# Designing a minibinder for a MarR family regulator

The target is a MarR family DNA-binding transcriptional regulator from Actinocatenispora rupis.

Target sequence: MSSYMNMERVMDTPERPIGYWLRHLDTLIERRFAATLGDIGLVRRDWQVLNTVARQPRDRAGVAAALAPFWTDDERDADGVLSDLAARGWLDLGDPVTLTATGRTAYDGVAERIGRDRETLTAGLAPGEYAEVVRVLAVMAGNAERSLAC

Starting binder: MLSKKEKKEEALDKAEKYLQEFFKLLKEFKKNIDKDPELAEKLKKKMEKIYEEQKKVVYEGLKEVPLGFDDLAQDQYIAMQRMQRELMEMANR

In silico complex, binder last:
């Protein structure tokens, strides 16, 4: 019985392949985001509408157009989300759709918390490490795309 | 010279425009796939080009933004995944 065999048994725990980490990290990031939104009764679609409105003036059709790629197979449409947020007092459904003062205050508070969640996730990384992770993942995705494509 | 914030906003604006054009073309593709296959193929080629351009904008413009908790950047990456799935479904139909 070699010492290499003993080291292999030790190494069998808890080393995980890249696919595990990609799925696990994505899930954890989503859970944190959902928890931050959930503290004030929001889900991701509410937040997407708020961001869309906060970034630039849009009429209701413009909000729907910006969000259509995310919502084409779900039950709640943009008009429903807009109506709910307006009923909450956070949107004014004029032309353009705008945040109310109450909505702006709530939006800014959530955005600040999301910023702190981001800092927590990347704590301990050296400068440039995040960008290098993204670059490496993009290279691997490109390799996979070429192997599957025409 | 653009700041990091201005570069992020520029990338988001470009990515949003590409995404909206892709989704518009997808709707047109689905309307025409059975009745005008030549037009459908032209639309597919345009959508492939838009996807490649959006990938460039997102990768270069948002590479410093942590995923998953920058809601706008995360939305663009989710949209890219959807665009890729739609293109793959077109190839398999």
């Amino acid at each position: 019985m070699s010492s290499y065999m003993n080291m292999e048994r030790v190494m069998d725990t808890p080393e995980r392949p890249i696919g595990y980490w990609l799925r696990h990290l994505d899930t954890l990031i989503e859970r944190r985001f959902a928890a931050t939104l959930g503290d004030i009764g929001l889900v991701r679609r509410d937040w997407q509408v708020l961001n869309t409105v906060a970034r630039q003036p849009r009429d209701r059709a413009g909000v729907a157009a910006a969000l259509a790629p995310f919502w084409t197979d779900d039950e709640r449409d943009a008009d429903g989300v807009l109506s709910d947020l307006a009923a909450r007092g956070w949107l004014d459904l004029g032309d353009p759709v705008t945040l109310t003062a109450t909505g702006r205050t709530a939006y800014d508070g959530v955005a600040e918390r999301i910023g702190r969640d981001r800092e927590t996730l990347t704590a301990g990384l050296a400068p440039g490490e995040y960008a290098e992770v993204v670059r490496v993942l993009a290279v691997m995705a490109g390799n996979a795309e070429r192997s599957l494509a025409c | 010279m653009l700041s990091k914030k201005e570069k992020k906003e520029e990338a988001l604006d470009k990515a949003e425009k590409y995404l909206q054009e892709f989704f518009k073309l997808l709707k047109e593709f689905k309307k025409n796939i059975d009745k005008d296959p030549e037009l459908a193929e032209k639309l597919k080629k345009k959508m492939e080009k838009i996807y490649e351009e959006q990938k460039k904008v997102v990768y270069e413009g948002l590479k410093e933004v942590p995923l998953g908790f920058d809601d706008l950047a995360q939305d663009q990456y989710i949209a890219m995944q959807r665009m890729q799935r739609e293109l793959m479904e077109m190839a398999n139909r």

Every structure and binding effect described here is a computational prediction, not a measurement.

## Leu12Ile/Asp13Glu/Tyr51Phe

How does Leu12Ile/Asp13Glu/Tyr51Phe compare with the template, meaning the best design so far, here the starting binder?

It probably underperforms and is set aside. In the template, Leu12 and Asp13 of helix 1 meet target Arg55 through packing and a salt bridge respectively, while Tyr51 of helix 2 hydrogen-bonds to target Glu145. The variant cannot be placed reliably on the target, so its contacts offer no explanation.

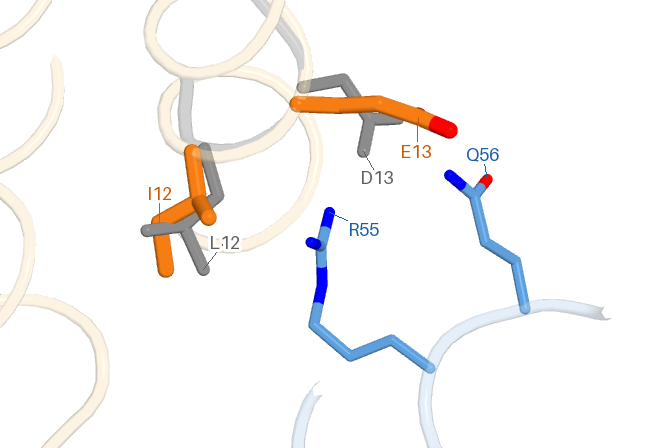
Asp13Glu and Leu12Ile, laid onto the template's pose near target Arg55 and Gln56, with old side chains gray, new ones orange and target residues blue. Throughout, dashed lines are the polar contacts of just the one model drawn; the text goes by what most predictions agree on, which may be fewer bonds.

## Leu19Gln/Pro66Asn/Asp70Tyr

Can Leu19Gln/Pro66Asn/Asp70Tyr be regarded as beneficial?

No, it is predicted to be inconsequential, and the template stays. In helix 1, Gln19 keeps leucine's contact with target Pro69 but loses target Phe70. In the binder's loop, Asn66 gives up packing against target Tyr130, and Tyr70 trades a salt bridge to target Arg118 for packing against Arg118 and Ile29. That new packing may offset the losses.

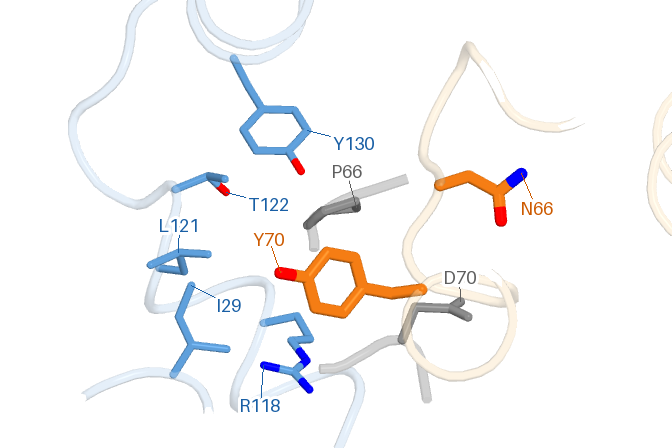
Asp70Tyr and Pro66Asn with target Ile29, Arg118 and Tyr130.

## Tyr51Phe

Is Tyr51Phe alone predicted to strengthen or weaken binding?

Neither; predicted binding stays about the same, and it is not adopted. Removing the hydroxyl ends the hydrogen bond to target Glu145, which therefore seems dispensable. The first variant's setback more likely involves its helix 1 replacements.

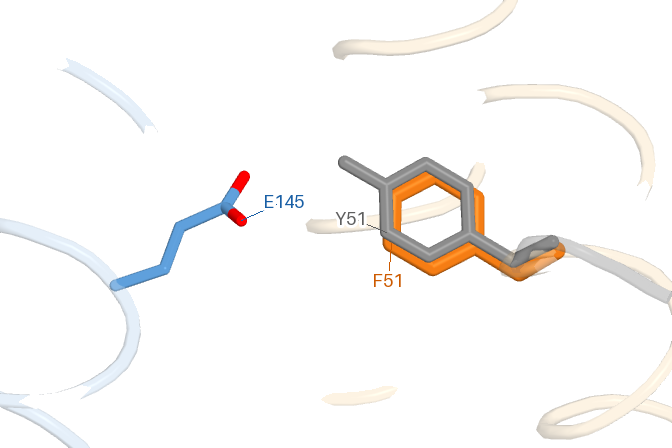
Tyr51Phe beside target Glu145.

## Phe23Asn/Pro66Ile/Leu67His

Would Phe23Asn/Pro66Ile/Leu67His be a gain or a loss for binding?

A predicted loss, so the template stands. Its Phe23, in helix 1, rests against target Pro69, while its loop holds target Tyr130 through Pro66 packing and a Leu67 backbone hydrogen bond. The variant's position is too uncertain to show which replacement matters.

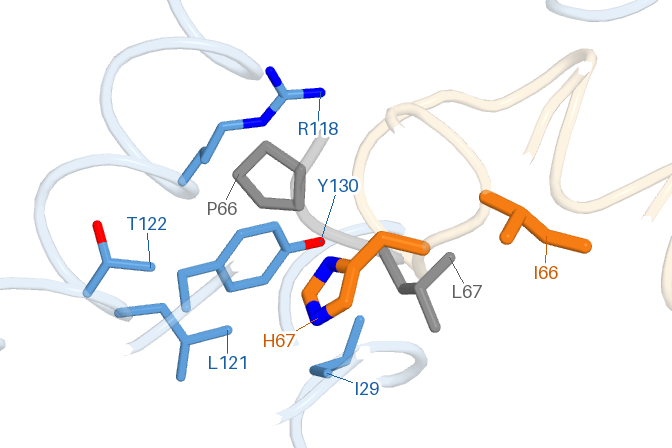
Leu67His and Pro66Ile near target Arg118, Leu121 and Tyr130.

## Phe23His

If the binder differs from the template only by Phe23His, how does its affinity compare?

Predicted affinity is far higher, and this variant becomes the template. Histidine keeps the contact with target Pro69 and adds target Ala68. Binder Gln20 now hydrogen-bonds to the backbone of target Ala66 and touches Pro69, and binder Gln76 meets target Phe70, although binder Glu16 loses its salt bridge to target Arg55. The smaller, more polar ring may let the helices settle more snugly here.

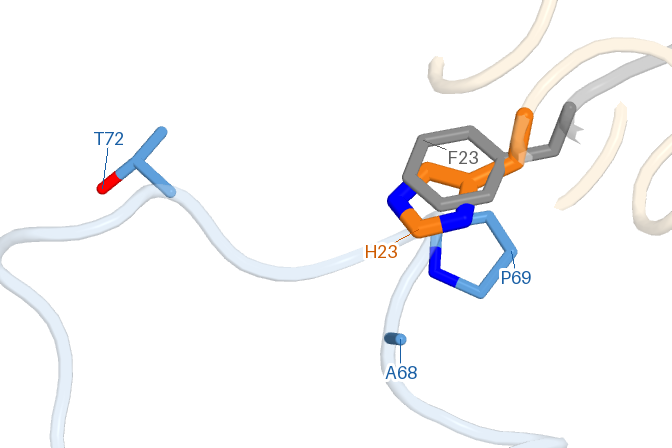
Phe23His with target Ala68, Pro69 and Thr72.

## Gly68Asp

Does Gly68Asp disrupt association with the target?

No, modelled association is essentially unaffected, and the template is retained. This loop glycine only grazes target Arg118, and aspartate brushes Arg118 and Tyr130 without forming a salt bridge. Contacts gained and lost elsewhere appear to balance.

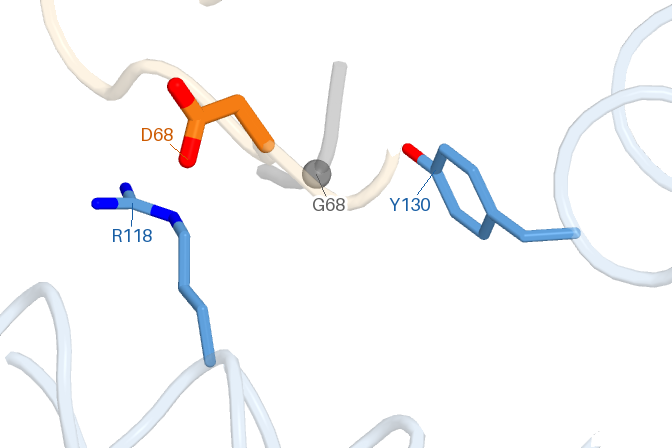
Gly68Asp near target Arg118 and Tyr130.

## Gln74Asn/Gln76Ala/Ala79Val

How does Gln74Asn/Gln76Ala/Ala79Val fare against the template?

It is predicted to underperform badly and is dropped. In the template's helix 3, Gln74 skims target Asp26, while Gln76 and Ala79 lie against target Phe70. Shrinking one of that ring's neighbours and enlarging the other could spoil the fit, but no dependable structure confirms this.

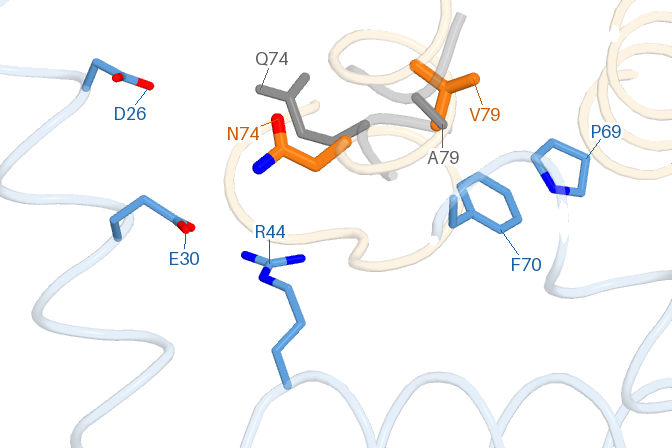
Ala79Val and Gln74Asn with target Asp26, Glu30 and Phe70.

## Leu12Met/Glu16Arg/Leu67Met

Is Leu12Met/Glu16Arg/Leu67Met beneficial for engaging the target?

No, it is computed to be detrimental and is not kept. Both methionines, like the leucines they replace, make only marginal contact. In helix 1, Arg16 replaces a salt bridge to target Arg58 with a positive charge close to target Arg55 and Arg58. Repulsion is a plausible cause, though this replacement is not tested alone.

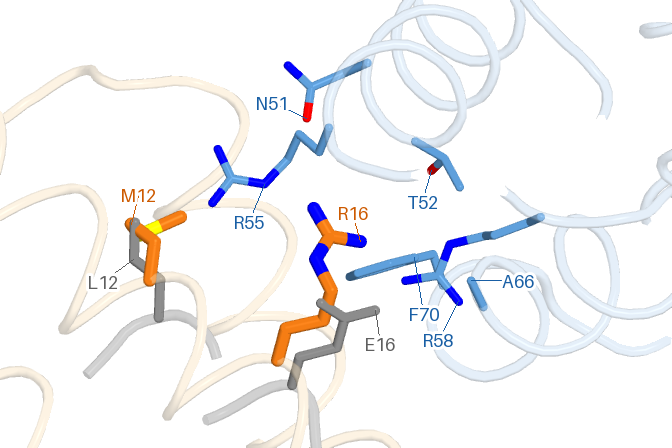
Glu16Arg and Leu12Met near target Asn51, Arg55 and Arg58.

## Ile50Ala/Asp71Pro/Gln74His

Is Ile50Ala/Asp71Pro/Gln74His expected to strengthen or weaken binding?

It is predicted to strengthen it, and all three replacements join Phe23His in the template. In helix 3, Pro71 gives up aspartate's hydrogen bonds to target Trp47 and Asn51, keeps target Phe33, and adds packing against target Ile114 and a backbone hydrogen bond to target Arg44. Proline may suit both this nonpolar patch and the start of a helix.

Binder His74 rests against target Glu30 and hydrogen-bonds to it, whereas glutamine only skims target Asp26. Position 50, in helix 2, has no lasting target contact either way. The credit cannot be divided among the three.

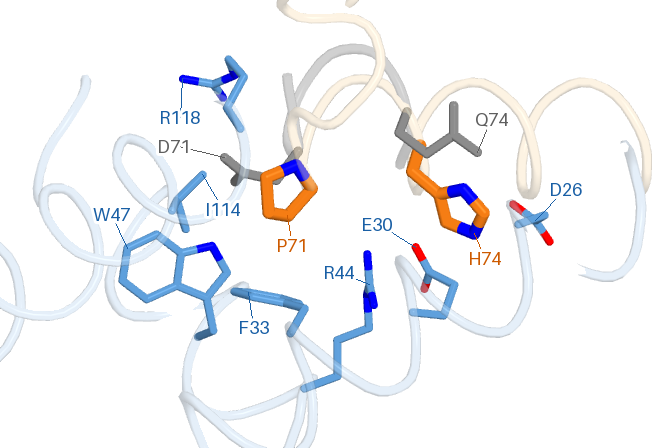
Asp71Pro and Gln74His with target Glu30, Phe33, Arg44 and Ile114.

## Asp13Asn

Would Asp13Asn be a gain or a loss for binding?

Neither one, by prediction, so the template keeps Asp13. Its salt bridge to target Arg55 becomes a hydrogen bond in the variant, suggesting that a neutral polar partner suffices.

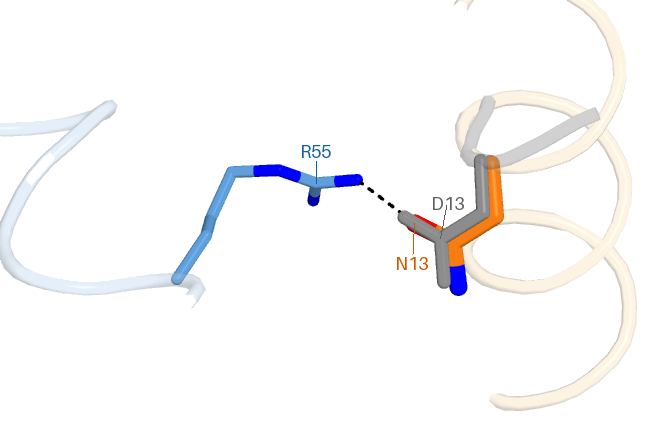
Asp13Asn beside target Arg55.

## Lys14Glu

With Lys14Glu as the only difference, how does affinity compare with the template's?

Computed affinity is comparable, and the replacement is left out. Neither side chain at this helix 1 position steadily touches the target. Binder His74 loses its hydrogen bond to target Glu30, apparently at little cost.

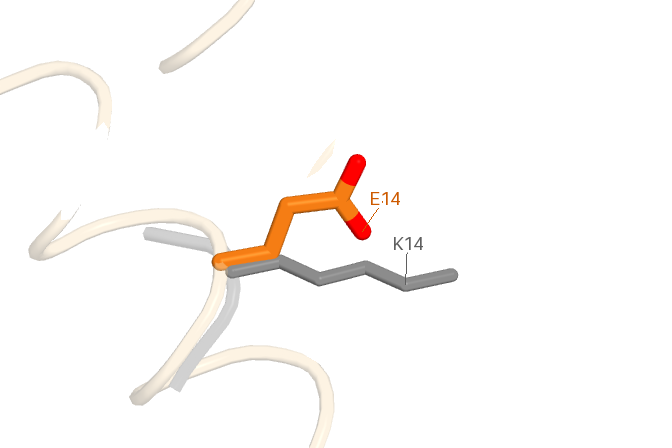
Lys14Glu, with no target residue close enough to draw.

## Arg82Gln

Does Arg82Gln disrupt the binder's association?

No, predicted association is about the same, and the template is unchanged. Arg82, in helix 3, hydrogen-bonds to the backbone of target Pro69 and leans on target Thr72. The shorter glutamine merely grazes target Thr72 and Asp73, so arginine's contacts seem to contribute little.

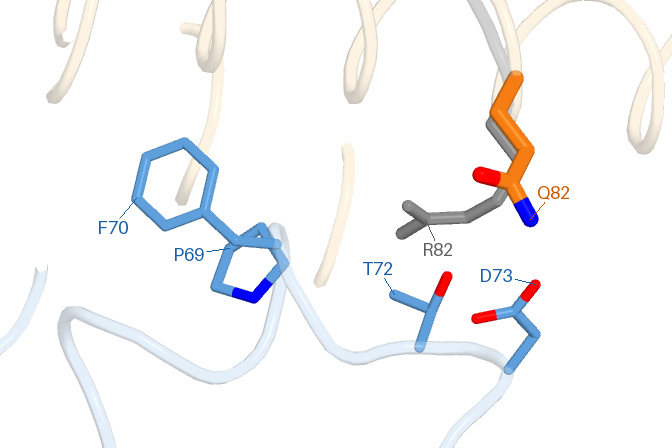
Arg82Gln with target Pro69, Thr72 and Asp73.

## Leu19Ala

How does Leu19Ala measure up to the template?

It probably falls far short and is discarded. Alanine still touches target Pro69 but no longer reaches Phe70, and binder Gln20 loses its hydrogen bonds to the backbone of target Ala65 and Ala66. The earlier variant containing Leu19Gln also loses the Phe70 contact yet holds level, albeit on another template. The cost may therefore reflect lost bulk and a disturbed Gln20 more than that contact alone.

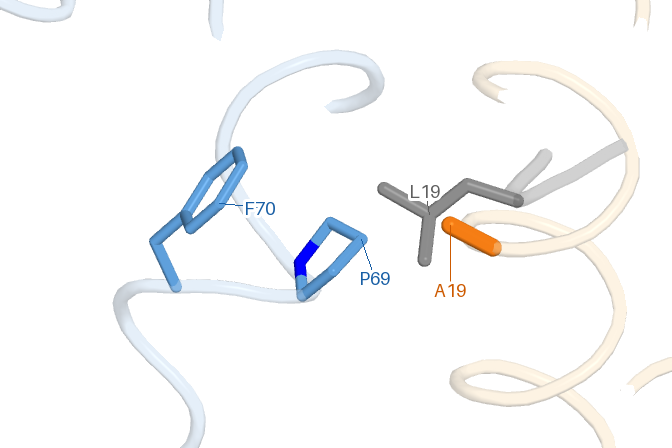
Leu19Ala beside target Pro69 and Phe70.

## Gly68Asp/Leu72Glu/Gln76Met

Can Gly68Asp/Leu72Glu/Gln76Met be considered beneficial?

No, it is predicted to be strongly detrimental and is not carried forward. Binder Asp68 loses the backbone hydrogen bond that Gly68 now makes to target Tyr130. In helix 3, Glu72 exchanges leucine's packing against target Arg55 for contact with target Asn51 and a hydrogen bond to Trp47, while Met76 stays against target Phe70. Binder Gln20 again loses its bonds to the target backbone.

Partly burying a charge at position 72 may be costly. Gly68Asp is harmless alone on an earlier template, but could matter on this one.

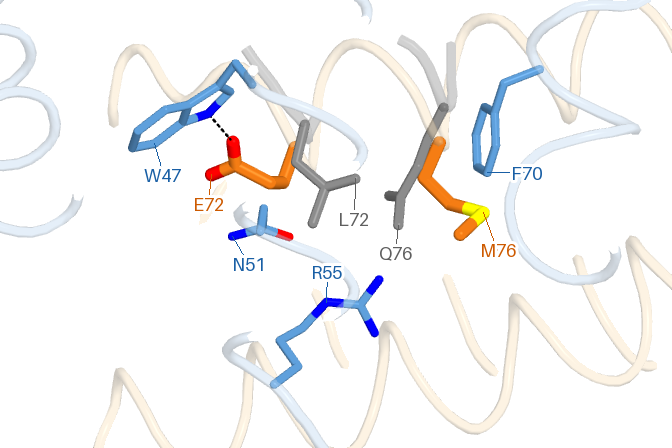
Leu72Glu and Gln76Met with target Trp47, Asn51, Arg55 and Phe70.

## Asp75Gln

Is Asp75Gln predicted to strengthen or weaken binding?

It is predicted to weaken it, so Asp75 remains in helix 3. Glutamine preserves the hydrogen bond to target Gln48 and the contact with target Phe70, but loses the salt bridge and packing with target Arg44. Binder Pro71 also loses its bond to that arginine. The negative charge probably helps anchor this region.

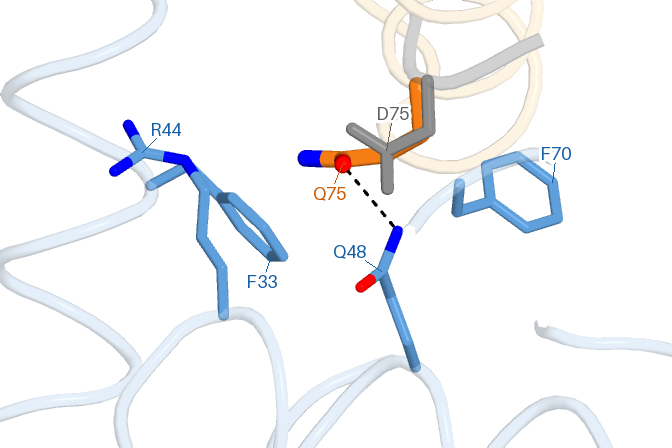
Asp75Gln with target Arg44, Gln48 and Phe70.

## What this target wants from a binder

The best design carries Phe23His/Ile50Ala/Asp71Pro/Gln74His and is predicted to bind far better than the starting binder.

Final sequence: MLSKKEKKEEALDKAEKYLQEFHKLLKEFKKNIDKDPELAEKLKKKMEKAYEEQKKVVYEGLKEVPLGFDPLAHDQYIAMQRMQRELMEMANR

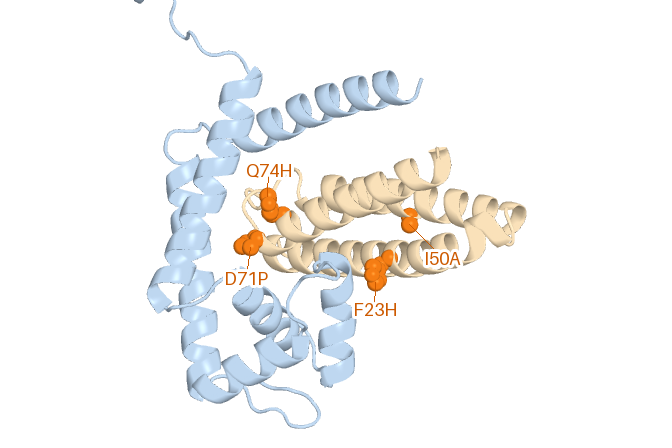
The whole final complex, with the target pale blue, the binder pale orange and side chains that differ from the start as orange spheres.

The predictions favor a close fit around the target's stretch from Ala65 to Phe70. The binder supplies bulky Leu19 and the compact polar ring of His23, with Gln20 bonding to the target backbone and Gln76 and Ala79 against target Phe70. They also favor acidic binder Asp75 opposite target Arg44 and, as a set with Ala50, binder Pro71 against target Phe33 and Ile114 and binder His74 against target Glu30.

Binder Glu9, Asp13 and Glu16 complement target Arg55 and Arg58, though neutral asparagine serves at position 13. The binder's loop from Pro66 to Phe69 covers target Arg118 and Tyr130. Binder positions 14, 51 and 82 tolerate the single replacements tried.

The predictions argue against trimming binder Leu19 to alanine or neutralizing Asp75. Less certainly, because the evidence comes from combined replacements, they disfavor a positive charge at binder position 16, an acid at 72, and resizing 76 and 79 together.